Designing an antibody against a PqqD family protein

An isoleucine in a helical stretch of the target, a bacterial PqqD family protein, meets both chains of the starting antibody Fv. Beside it lie a polar loop and strands with hydrophobic side chains. All structures and binding outcomes here are computed, and none has been tested by experiment.

Target: MKFKSSFELRDVCGEHVLLATGIENINFSSLINLNETAADIYKNFVEKEFELSDVVDFVEKNYEGADHAKIVEDITALFEKFRESGVVES

Starting design: VH: QVQLVESGGGVVQPGRSLRLSCAASGFTSINAIMHWVRQAPGKGLEWVALIVLVNDEKYYADSVKGRFTISRDNSKNTVYLQVNTLRAEDTALYYCARQDMTFIPGKNTGIKYWGQGTLVTVSS VL: QSVLTQPPSVSAAPGQMVTISCSGSSSNIGSGVVSWYQHLPGTAPKLLIYDNNKRASGIPDRFSGSKSGTSVTLGITGLQTGDEADYYCGTVDVSLEAYVFGGGTKLTVL

Computed backbone of the complex, before any changes:
Amino acid sequence: MKFKSSFELRDVCGEHVLLATGIENINFSSLINLNETAADIYKNFVEKEFELSDVVDFVEKNYEGADHAKIVEDITALFEKFRESGVVES
Amino acid sequence: QVQLVESGGGVVQPGRSLRLSCAASGFTSINAIMHWVRQAPGKGLEWVALIVLVNDEKYYADSVKGRFTISRDNSKNTVYLQVNTLRAEDTALYYCARQDMTFIPGKNTGIKYWGQGTLVTVSS
Amino acid sequence: QSVLTQPPSVSAAPGQMVTISCSGSSSNIGSGVVSWYQHLPGTAPKLLIYDNNKRASGIPDRFSGSKSGTSVTLGITGLQTGDEADYYCGTVDVSLEAYVFGGGTKLTVL
Repeated sequence: MKFKSSFELRDVCGEHVLLATGIENINFSSLINLNETAADIYKNFVEKEFELSDVVDFVEKNYEGADHAKIVEDITALFEKFRESGVVES
Repeated sequence: QVQLVESGGGVVQPGRSLRLSCAASGFTSINAIMHWVRQAPGKGLEWVALIVLVNDEKYYADSVKGRFTISRDNSKNTVYLQVNTLRAEDTALYYCARQDMTFIPGKNTGIKYWGQGTLVTVSS
Repeated sequence: QSVLTQPPSVSAAPGQMVTISCSGSSSNIGSGVVSWYQHLPGTAPKLLIYDNNKRASGIPDRFSGSKSGTSVTLGITGLQTGDEADYYCGTVDVSLEAYVFGGGTKLTVL
């Protein structure tokens, strides 16, 4: 899978904001708020082709002490939200 | 209490330049689109330009492309319109306006907040 | 001339109803969402309707909006003398890469 190139991540007053770019997106004025972990994932994979397992490996490497099953559950939920928001290509 | 206040209008000769300013107060977020809209005497509203404050994305009406530049200084909560090579048809009351962006997918808020305008008169 | 076409004027008596049309194309109304604005002389424009049919905060329910295909309609019931104003539709046009207003409609309340 791959993140769409039509989105941009910005840091706004300590918040991580993902937005679509282009004039069509002025119609819908929508923003996506990312927590610190989700923003780190986006930054690391935004120009890469990857699988969900690559994301799990990244989180396990950078966030010690987390349970593998919980990480898989959280990353699966995050990427369902990304798909619903149109942020990822399938 | 939120407010937009335009300034920098005046009487100028054709070919001259002005910088219009829009000072925003009372807003807690830069998650917004700022617009300039003008109304010439006896005419309707004409959209001029917009800037997306989050990522600096800019768009212009064809009538002003290459002559007008929209910009912002977030540290001063201020948006600018640099109006160059002014013509008689640029004579208008210039409004600053704000459209909020939201975290609710697919929602549009319209252009809800408007200033009272600053008058630009281009006259020889 | 605007790519959004409105009648130049409409009129009706107090207590009556009017509609104001705004016609566009697939590059604007057909692909996007429309707002309506009221502009009283000597004041700033005021948002009435956004997202085709949603009233802005503080706007009474006698103002309504609807969309069909590439056209939208503003409805005003129970006309009051204070409703005498210019009315504009507005939306994005994706081909022009611009926001656009209609030419405006002057409402006269007799």

Numbering runs sequentially along each chain, without an antibody numbering scheme. Each mutant is built on the running best and compared with it.

1. Heavy-chain Thr102 makes backbone hydrogen bonds with target Ser29 and Leu31. Could threonine 102 to isoleucine cost the binder some grip? Yes, the predicted grip loosens. Those bonds survive, but heavy-chain Phe103 loses target Val17 while Pro105 gains target Ser85. The larger side chain may shift the loop.

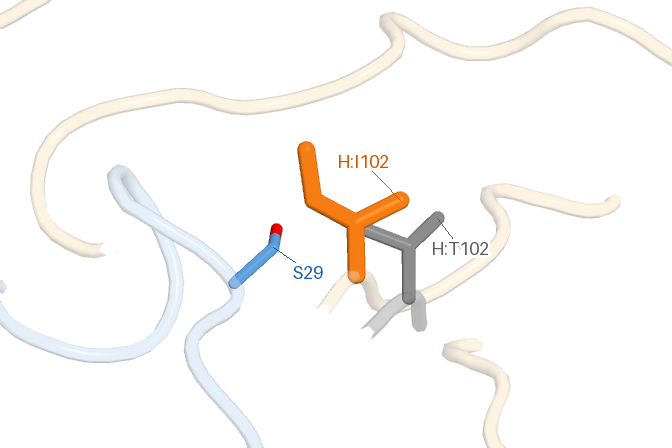
Heavy-chain threonine 102 to isoleucine near target Ser29, with the old side chain gray, the new one orange and target residues blue. Throughout, dashed lines are the polar contacts of just the one model drawn; only those that persist from model to model count as bonds in the text.

2. Heavy-chain Ile30 rests on target Val12, heavy-chain Thr102 bonds to the target backbone, and light-chain Glu97 touches target Ile23. Does a mutant with isoleucine 30 to leucine, threonine 102 to serine and glutamate 97 to aspartate bind less well? No, about as well in the prediction, and the running best stands. Leu30 and Asp97 only graze their partners, and Ser102 keeps the bond to target Leu31, so the weakened contacts seem dispensable.

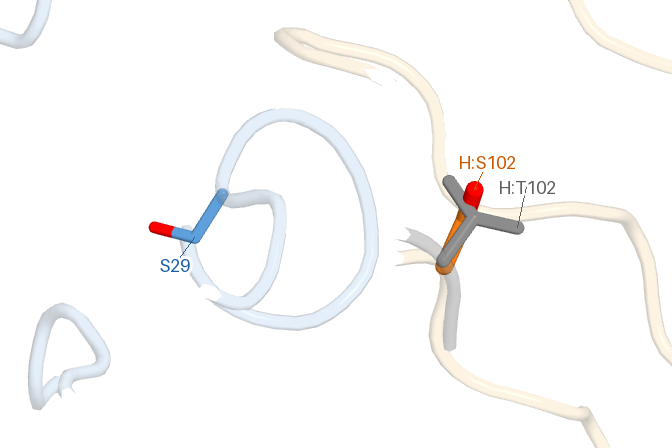
Heavy-chain threonine 102 to serine near target Ser29.

3. Heavy-chain Asn55 hydrogen-bonds to target Glu8 and lies against Arg10 and Leu19. If asparagine 55 were changed to serine, would binding suffer? Yes, it is predicted to suffer. The mutant's placement is uncertain, but serine may be too short to bridge these residues.

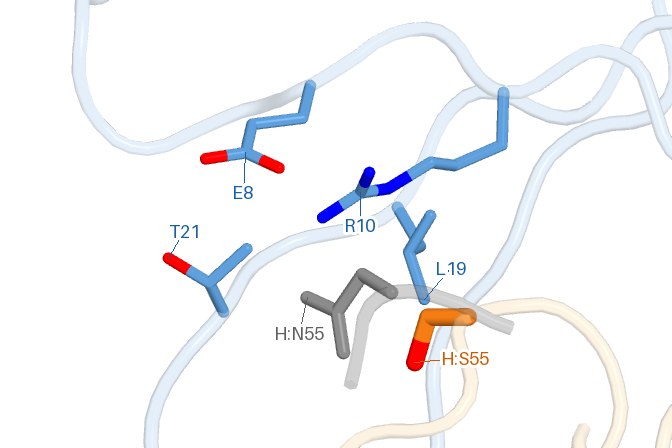
Heavy-chain asparagine 55 to serine, with target Glu8, Arg10, Leu19 and Thr21.

4. Could heavy-chain asparagine 31 to aspartate, where the amide rests on target Leu31, weaken the hold? Yes, the modelled hold weakens. Aspartate keeps that contact, while heavy-chain Phe103 loses target Ile32. A charge beside a hydrophobic side chain is probably costly, despite new contacts elsewhere.

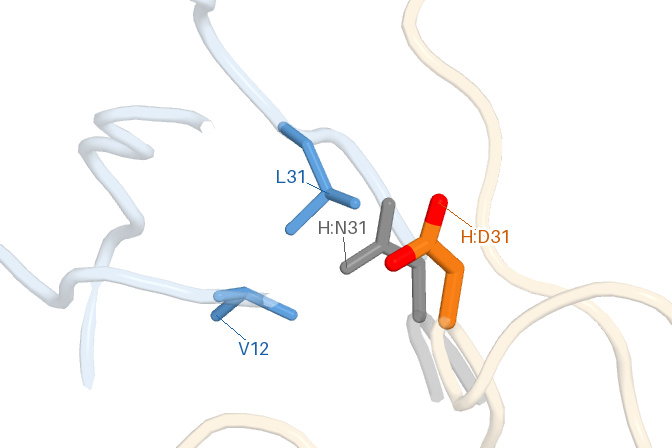
Heavy-chain asparagine 31 to aspartate, with target Val12 and Leu31.

5. Does heavy-chain isoleucine 30 to lysine, replacing a side chain that touches target Val12, make a poorer binder? No, predicted binding is about level, and the substitution is not kept. Lysine finds no lasting partner, again suggesting that this contact matters little.

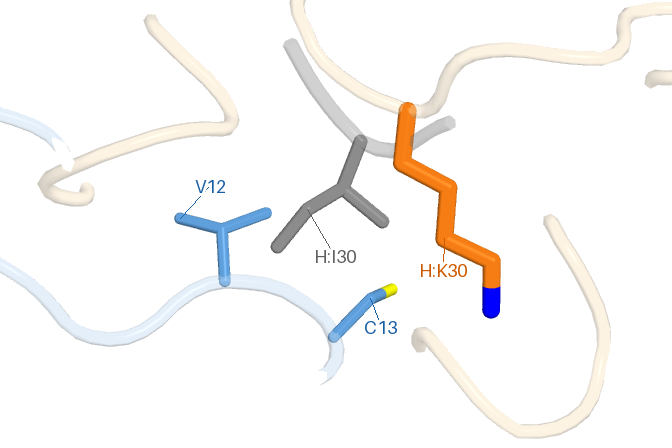
Heavy-chain isoleucine 30 to lysine, with target Val12 and Cys13.

6. In the heavy chain, Tyr59 holds target Gly22 and Ile23, Thr102 bonds to the target backbone, and Phe103 covers target Val17, Leu31, Ile32 and Asn33. Would binding suffer with tyrosine 59 to threonine, threonine 102 to isoleucine and phenylalanine 103 to tyrosine? Yes, the prediction is worse. No reliable arrangement emerges. Ile102 is already unfavorable alone, so the other substitutions cannot be judged separately.

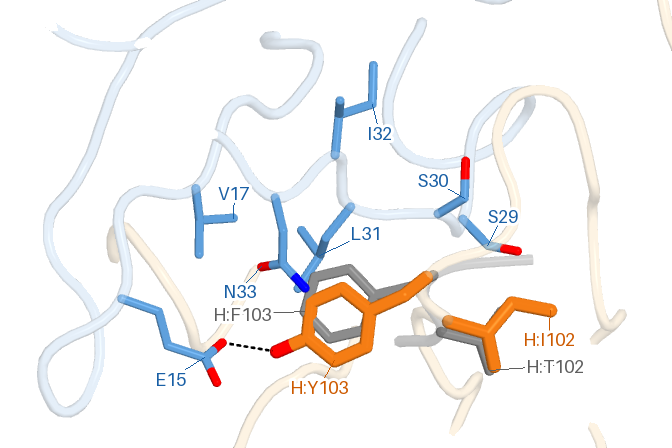
Heavy-chain phenylalanine 103 to tyrosine and threonine 102 to isoleucine, with target residues including Val17, Leu31, Ile32 and Asn33.

7. Heavy-chain Asn31 touches target Leu31. Could asparagine 31 to phenylalanine cost some grip? No, the predicted grip tightens, and this mutant becomes the running best. The ring spans target Val12, Val17 and Leu31, probably burying a hydrophobic patch that asparagine leaves partly open.

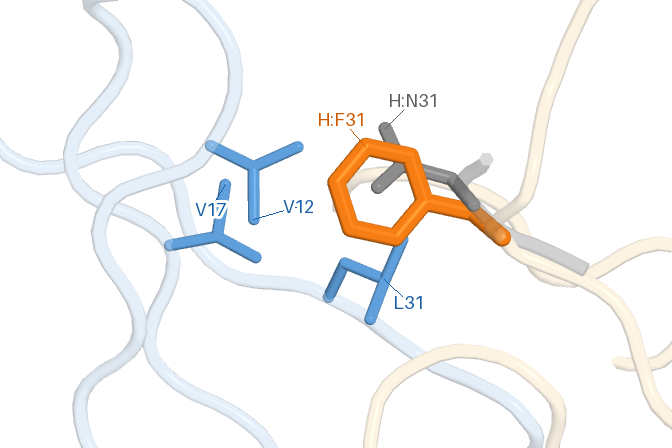
Heavy-chain asparagine 31 to phenylalanine, with target Val12, Val17 and Leu31.

8. In the heavy chain, Phe31 covers that patch, Leu50 touches target Ile26, and the Val54 backbone bonds to target Arg10. Does combining phenylalanine 31 to tryptophan, leucine 50 to isoleucine and valine 54 to leucine reduce binding? Yes, computed binding falls. Trp31 and Ile50 keep the same partners, and Leu54 meets target Arg10, Val12 and Leu19. However, heavy-chain Ile104 loses its backbone bond to target Leu31 and its contact with Ile32. Crowding is possible, but no single substitution can be blamed.

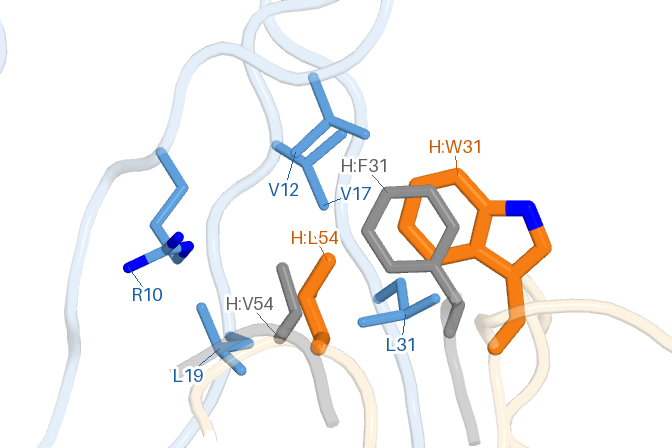
Heavy-chain phenylalanine 31 to tryptophan and valine 54 to leucine, with target Arg10, Val12, Val17, Leu19 and Leu31.

9. Light-chain Ala56 has no regular contact with the target. If alanine 56 became proline, would binding suffer? No, it is expected to hold about steady, leaving the running best in place. Proline is likewise out of reach.

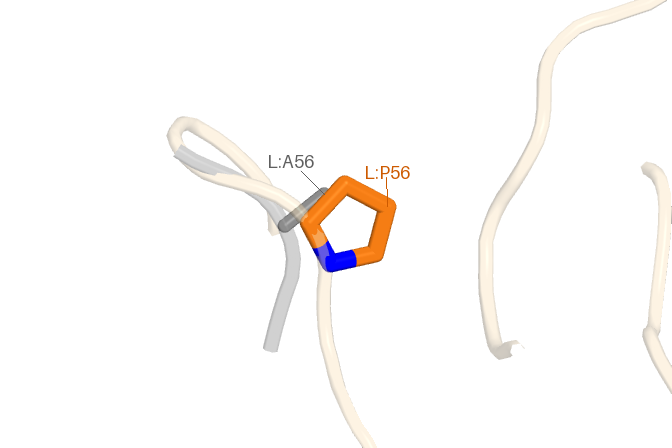
Light-chain alanine 56 to proline, with no target residue near enough to draw.

10. Heavy-chain Asn108 bonds to the backbone of target Ile26 and Asn27. Could asparagine 108 to phenylalanine loosen the grip? No, the modelled grip stays much as before, and asparagine is retained. The ring lies against target Asn27 and Phe28, perhaps making up for the lost hydrogen bonds.

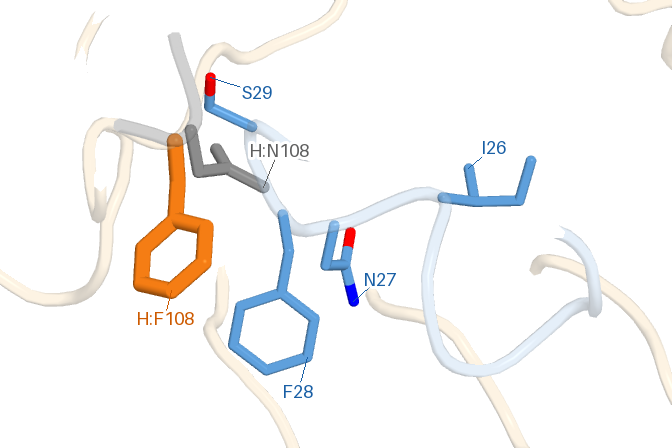
Heavy-chain asparagine 108 to phenylalanine, with target Ile26, Asn27, Phe28 and Ser29.

11. Heavy-chain Ile33 presses on target Ile26. Does the isoleucine 33 to methionine mutant bind less well? Yes, less well by prediction. Methionine still reaches that residue, though its flexible chain may fit less snugly. Heavy-chain Ile104 loses target Leu31 and Ile32, but it also does so in the previous, neutral mutant, so that is an incomplete explanation.

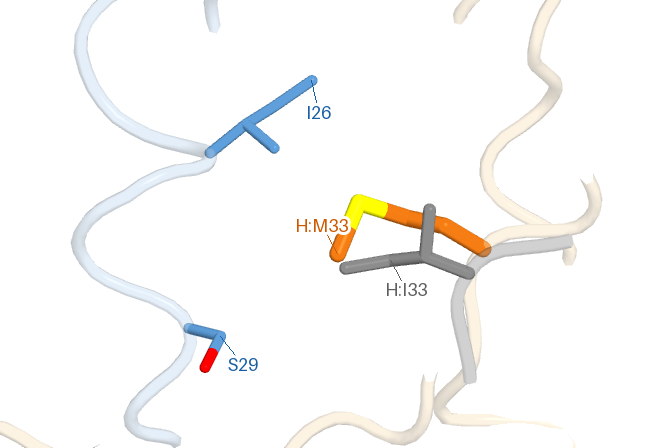
Heavy-chain isoleucine 33 to methionine, with target Ile26 and Ser29.

12. Heavy-chain Glu57 touches target Thr21 and bonds to the backbone of Gly22. Would glutamate 57 to tryptophan harm binding? Yes, predicted binding suffers greatly. Tryptophan keeps the contact but loses the hydrogen bond, suggesting that this loop needs a polar partner more than bulk.

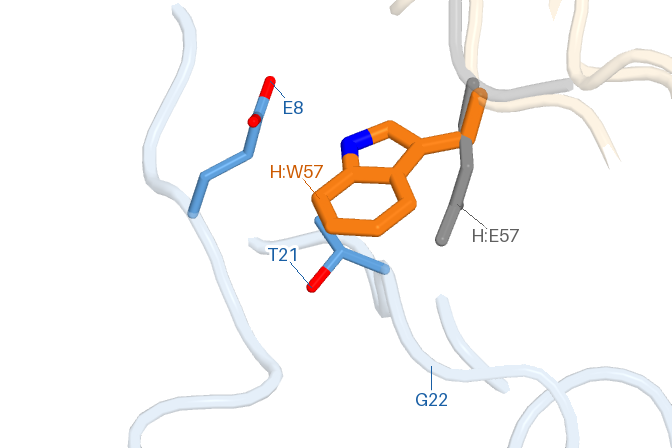
Heavy-chain glutamate 57 to tryptophan, with target Glu8, Thr21 and Gly22.

13. In the light chain, Gly32 and Thr91 just brush target Asn27, and Tyr99 has no consistent partner. Could glycine 32 to glutamine, threonine 91 to proline and tyrosine 99 to tryptophan cost some grip? No, the computed grip tightens, and all three are carried forward. Gln32 bonds to the backbone of target Glu24, Trp99 lies against target Asn27, and Pro91 remains marginal. Heavy-chain Gln99 switches its bond from target Ile26 to Asn27. The longer reach plausibly helps, though the credit cannot be divided.

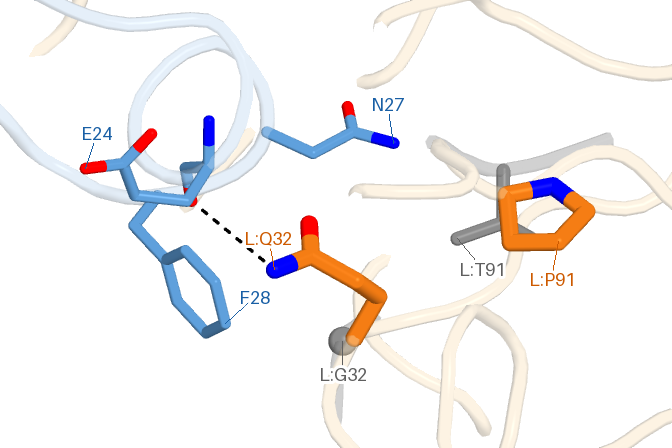
Light-chain glycine 32 to glutamine and threonine 91 to proline, with target Glu24, Asn27 and Phe28.

14. Heavy-chain Tyr59 holds target Gly22 and Ile23, heavy-chain Thr102 bonds to target Ser29, Ser30 and Leu31, and light-chain Ser31 grazes target Phe28. Does a mutant with tyrosine 59 to proline, threonine 102 to aspartate and serine 31 to lysine bind less well? Yes, far less well in the model. Pro59 touches target Ile23 without tyrosine's hydrogen bond, Asp102 bonds only to target Leu31, and Lys31 stays peripheral. The lost bonds may together account for the drop.

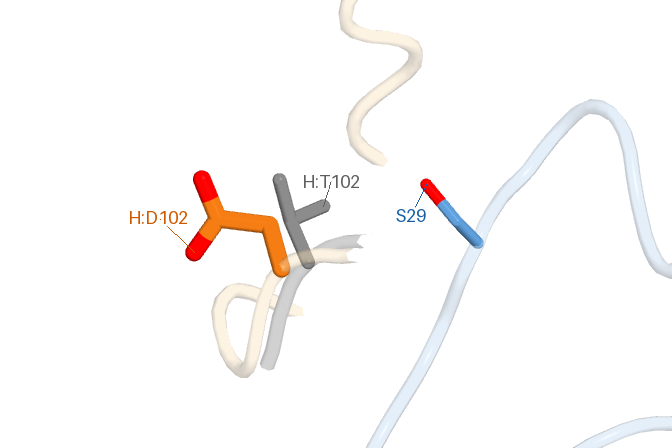
Heavy-chain threonine 102 to aspartate near target Ser29.

15. Heavy-chain Glu57, heavy-chain Thr102 and light-chain Gln32 bond to the target backbone at Gly22, Leu31 and Glu24, respectively. Would binding suffer with glutamate 57 to serine, threonine 102 to glutamine and glutamine 32 to phenylalanine? Yes, a large loss is predicted. The model cannot place this mutant with confidence; disturbing several polar anchors at once is a possible cause.

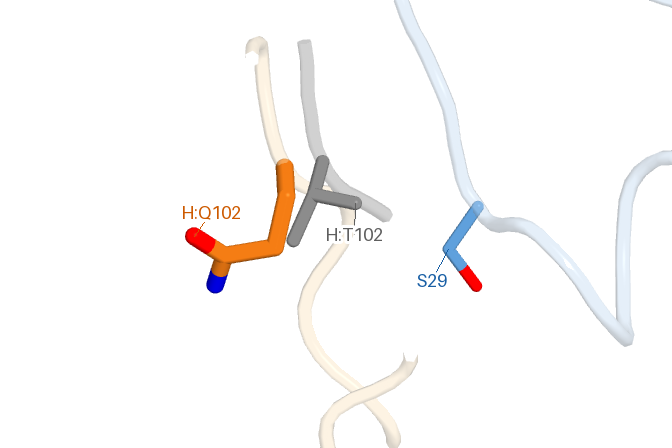
Heavy-chain threonine 102 to glutamine near target Ser29.

16. Heavy-chain Leu50 sits against target Ile26. Could leucine 50 to lysine weaken the hold? Yes, the predicted hold weakens sharply. The binding geometry becomes uncertain, but burying a charge against isoleucine would probably be expensive.

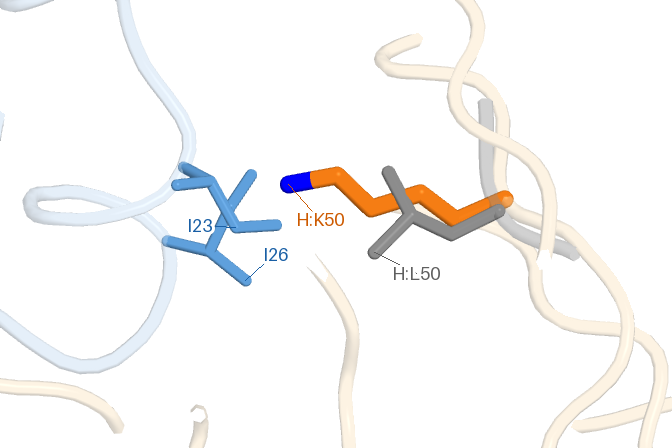
Heavy-chain leucine 50 to lysine, laid onto the earlier design's pose, with target Ile23 and Ile26.

17. Heavy-chain Gly106 bonds through its backbone to target Ser29. Does the glycine 106 to glutamine mutant bind less well? No, about equally by computation, so glycine stays. The bond persists, presumably because it needs no side chain.

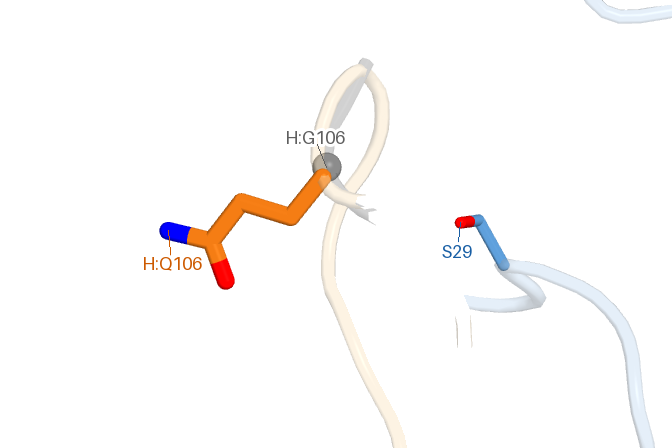
Heavy-chain glycine 106 to glutamine near target Ser29.

18. Heavy-chain Lys107 only skims target Ser29. If lysine 107 became proline, would binding suffer? No, it is predicted to improve, and the substitution is kept. Proline itself hardly touches the target, but heavy-chain Ile104 gains target Ser30, and heavy-chain Asn108 bonds to the backbone of target Ser29. Proline may stiffen the loop in a useful shape.

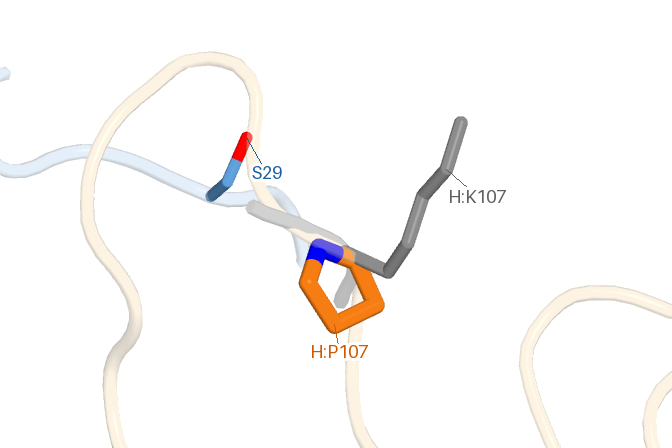
Heavy-chain lysine 107 to proline near target Ser29.

The best design overall carries heavy-chain Phe31 and Pro107 with light-chain Gln32, Pro91 and Trp99. It is predicted to bind far better than the start, with a confidently modelled interface.

Final design: VH: QVQLVESGGGVVQPGRSLRLSCAASGFTSIFAIMHWVRQAPGKGLEWVALIVLVNDEKYYADSVKGRFTISRDNSKNTVYLQVNTLRAEDTALYYCARQDMTFIPGPNTGIKYWGQGTLVTVSS VL: QSVLTQPPSVSAAPGQMVTISCSGSSSNIGSQVVSWYQHLPGTAPKLLIYDNNKRASGIPDRFSGSKSGTSVTLGITGLQTGDEADYYCGPVDVSLEAWVFGGGTKLTVL

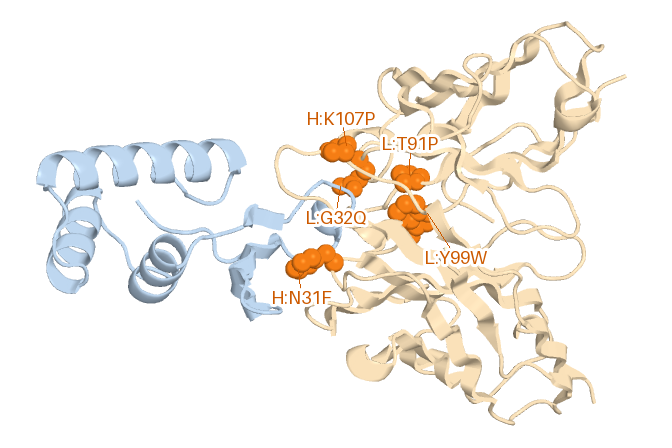
The final complex, with the target pale blue, the binder pale orange and side chains that differ from the start as orange spheres.

What does this target want from a binder? The predictions favor hydrophobic cover in two places: heavy-chain Phe31 and Phe103 over the target strands around Val17 and Leu31, and heavy-chain Ile33 and Leu50 against target Ile26. They also favor keeping the hydrogen bonds from heavy-chain Asn55, Glu57 and Tyr59 to target Glu8, Gly22 and Ile23, although Tyr59 is only tested in combination.

Along target Ser29 to Leu31, the models favor backbone pairing with the third heavy-chain binding loop, with a small polar residue at 102 and proline at 107. Near target Glu24 and Asn27, they favor light-chain Gln32, Pro91 and Trp99 as a set. Heavy-chain positions 30, 106 and 108 tolerate the changes tried. The predictions argue against charge at heavy-chain 31 or 50, methionine at 33, a shortened side chain at 55, and bulky hydrophobic replacements at 57 or 102.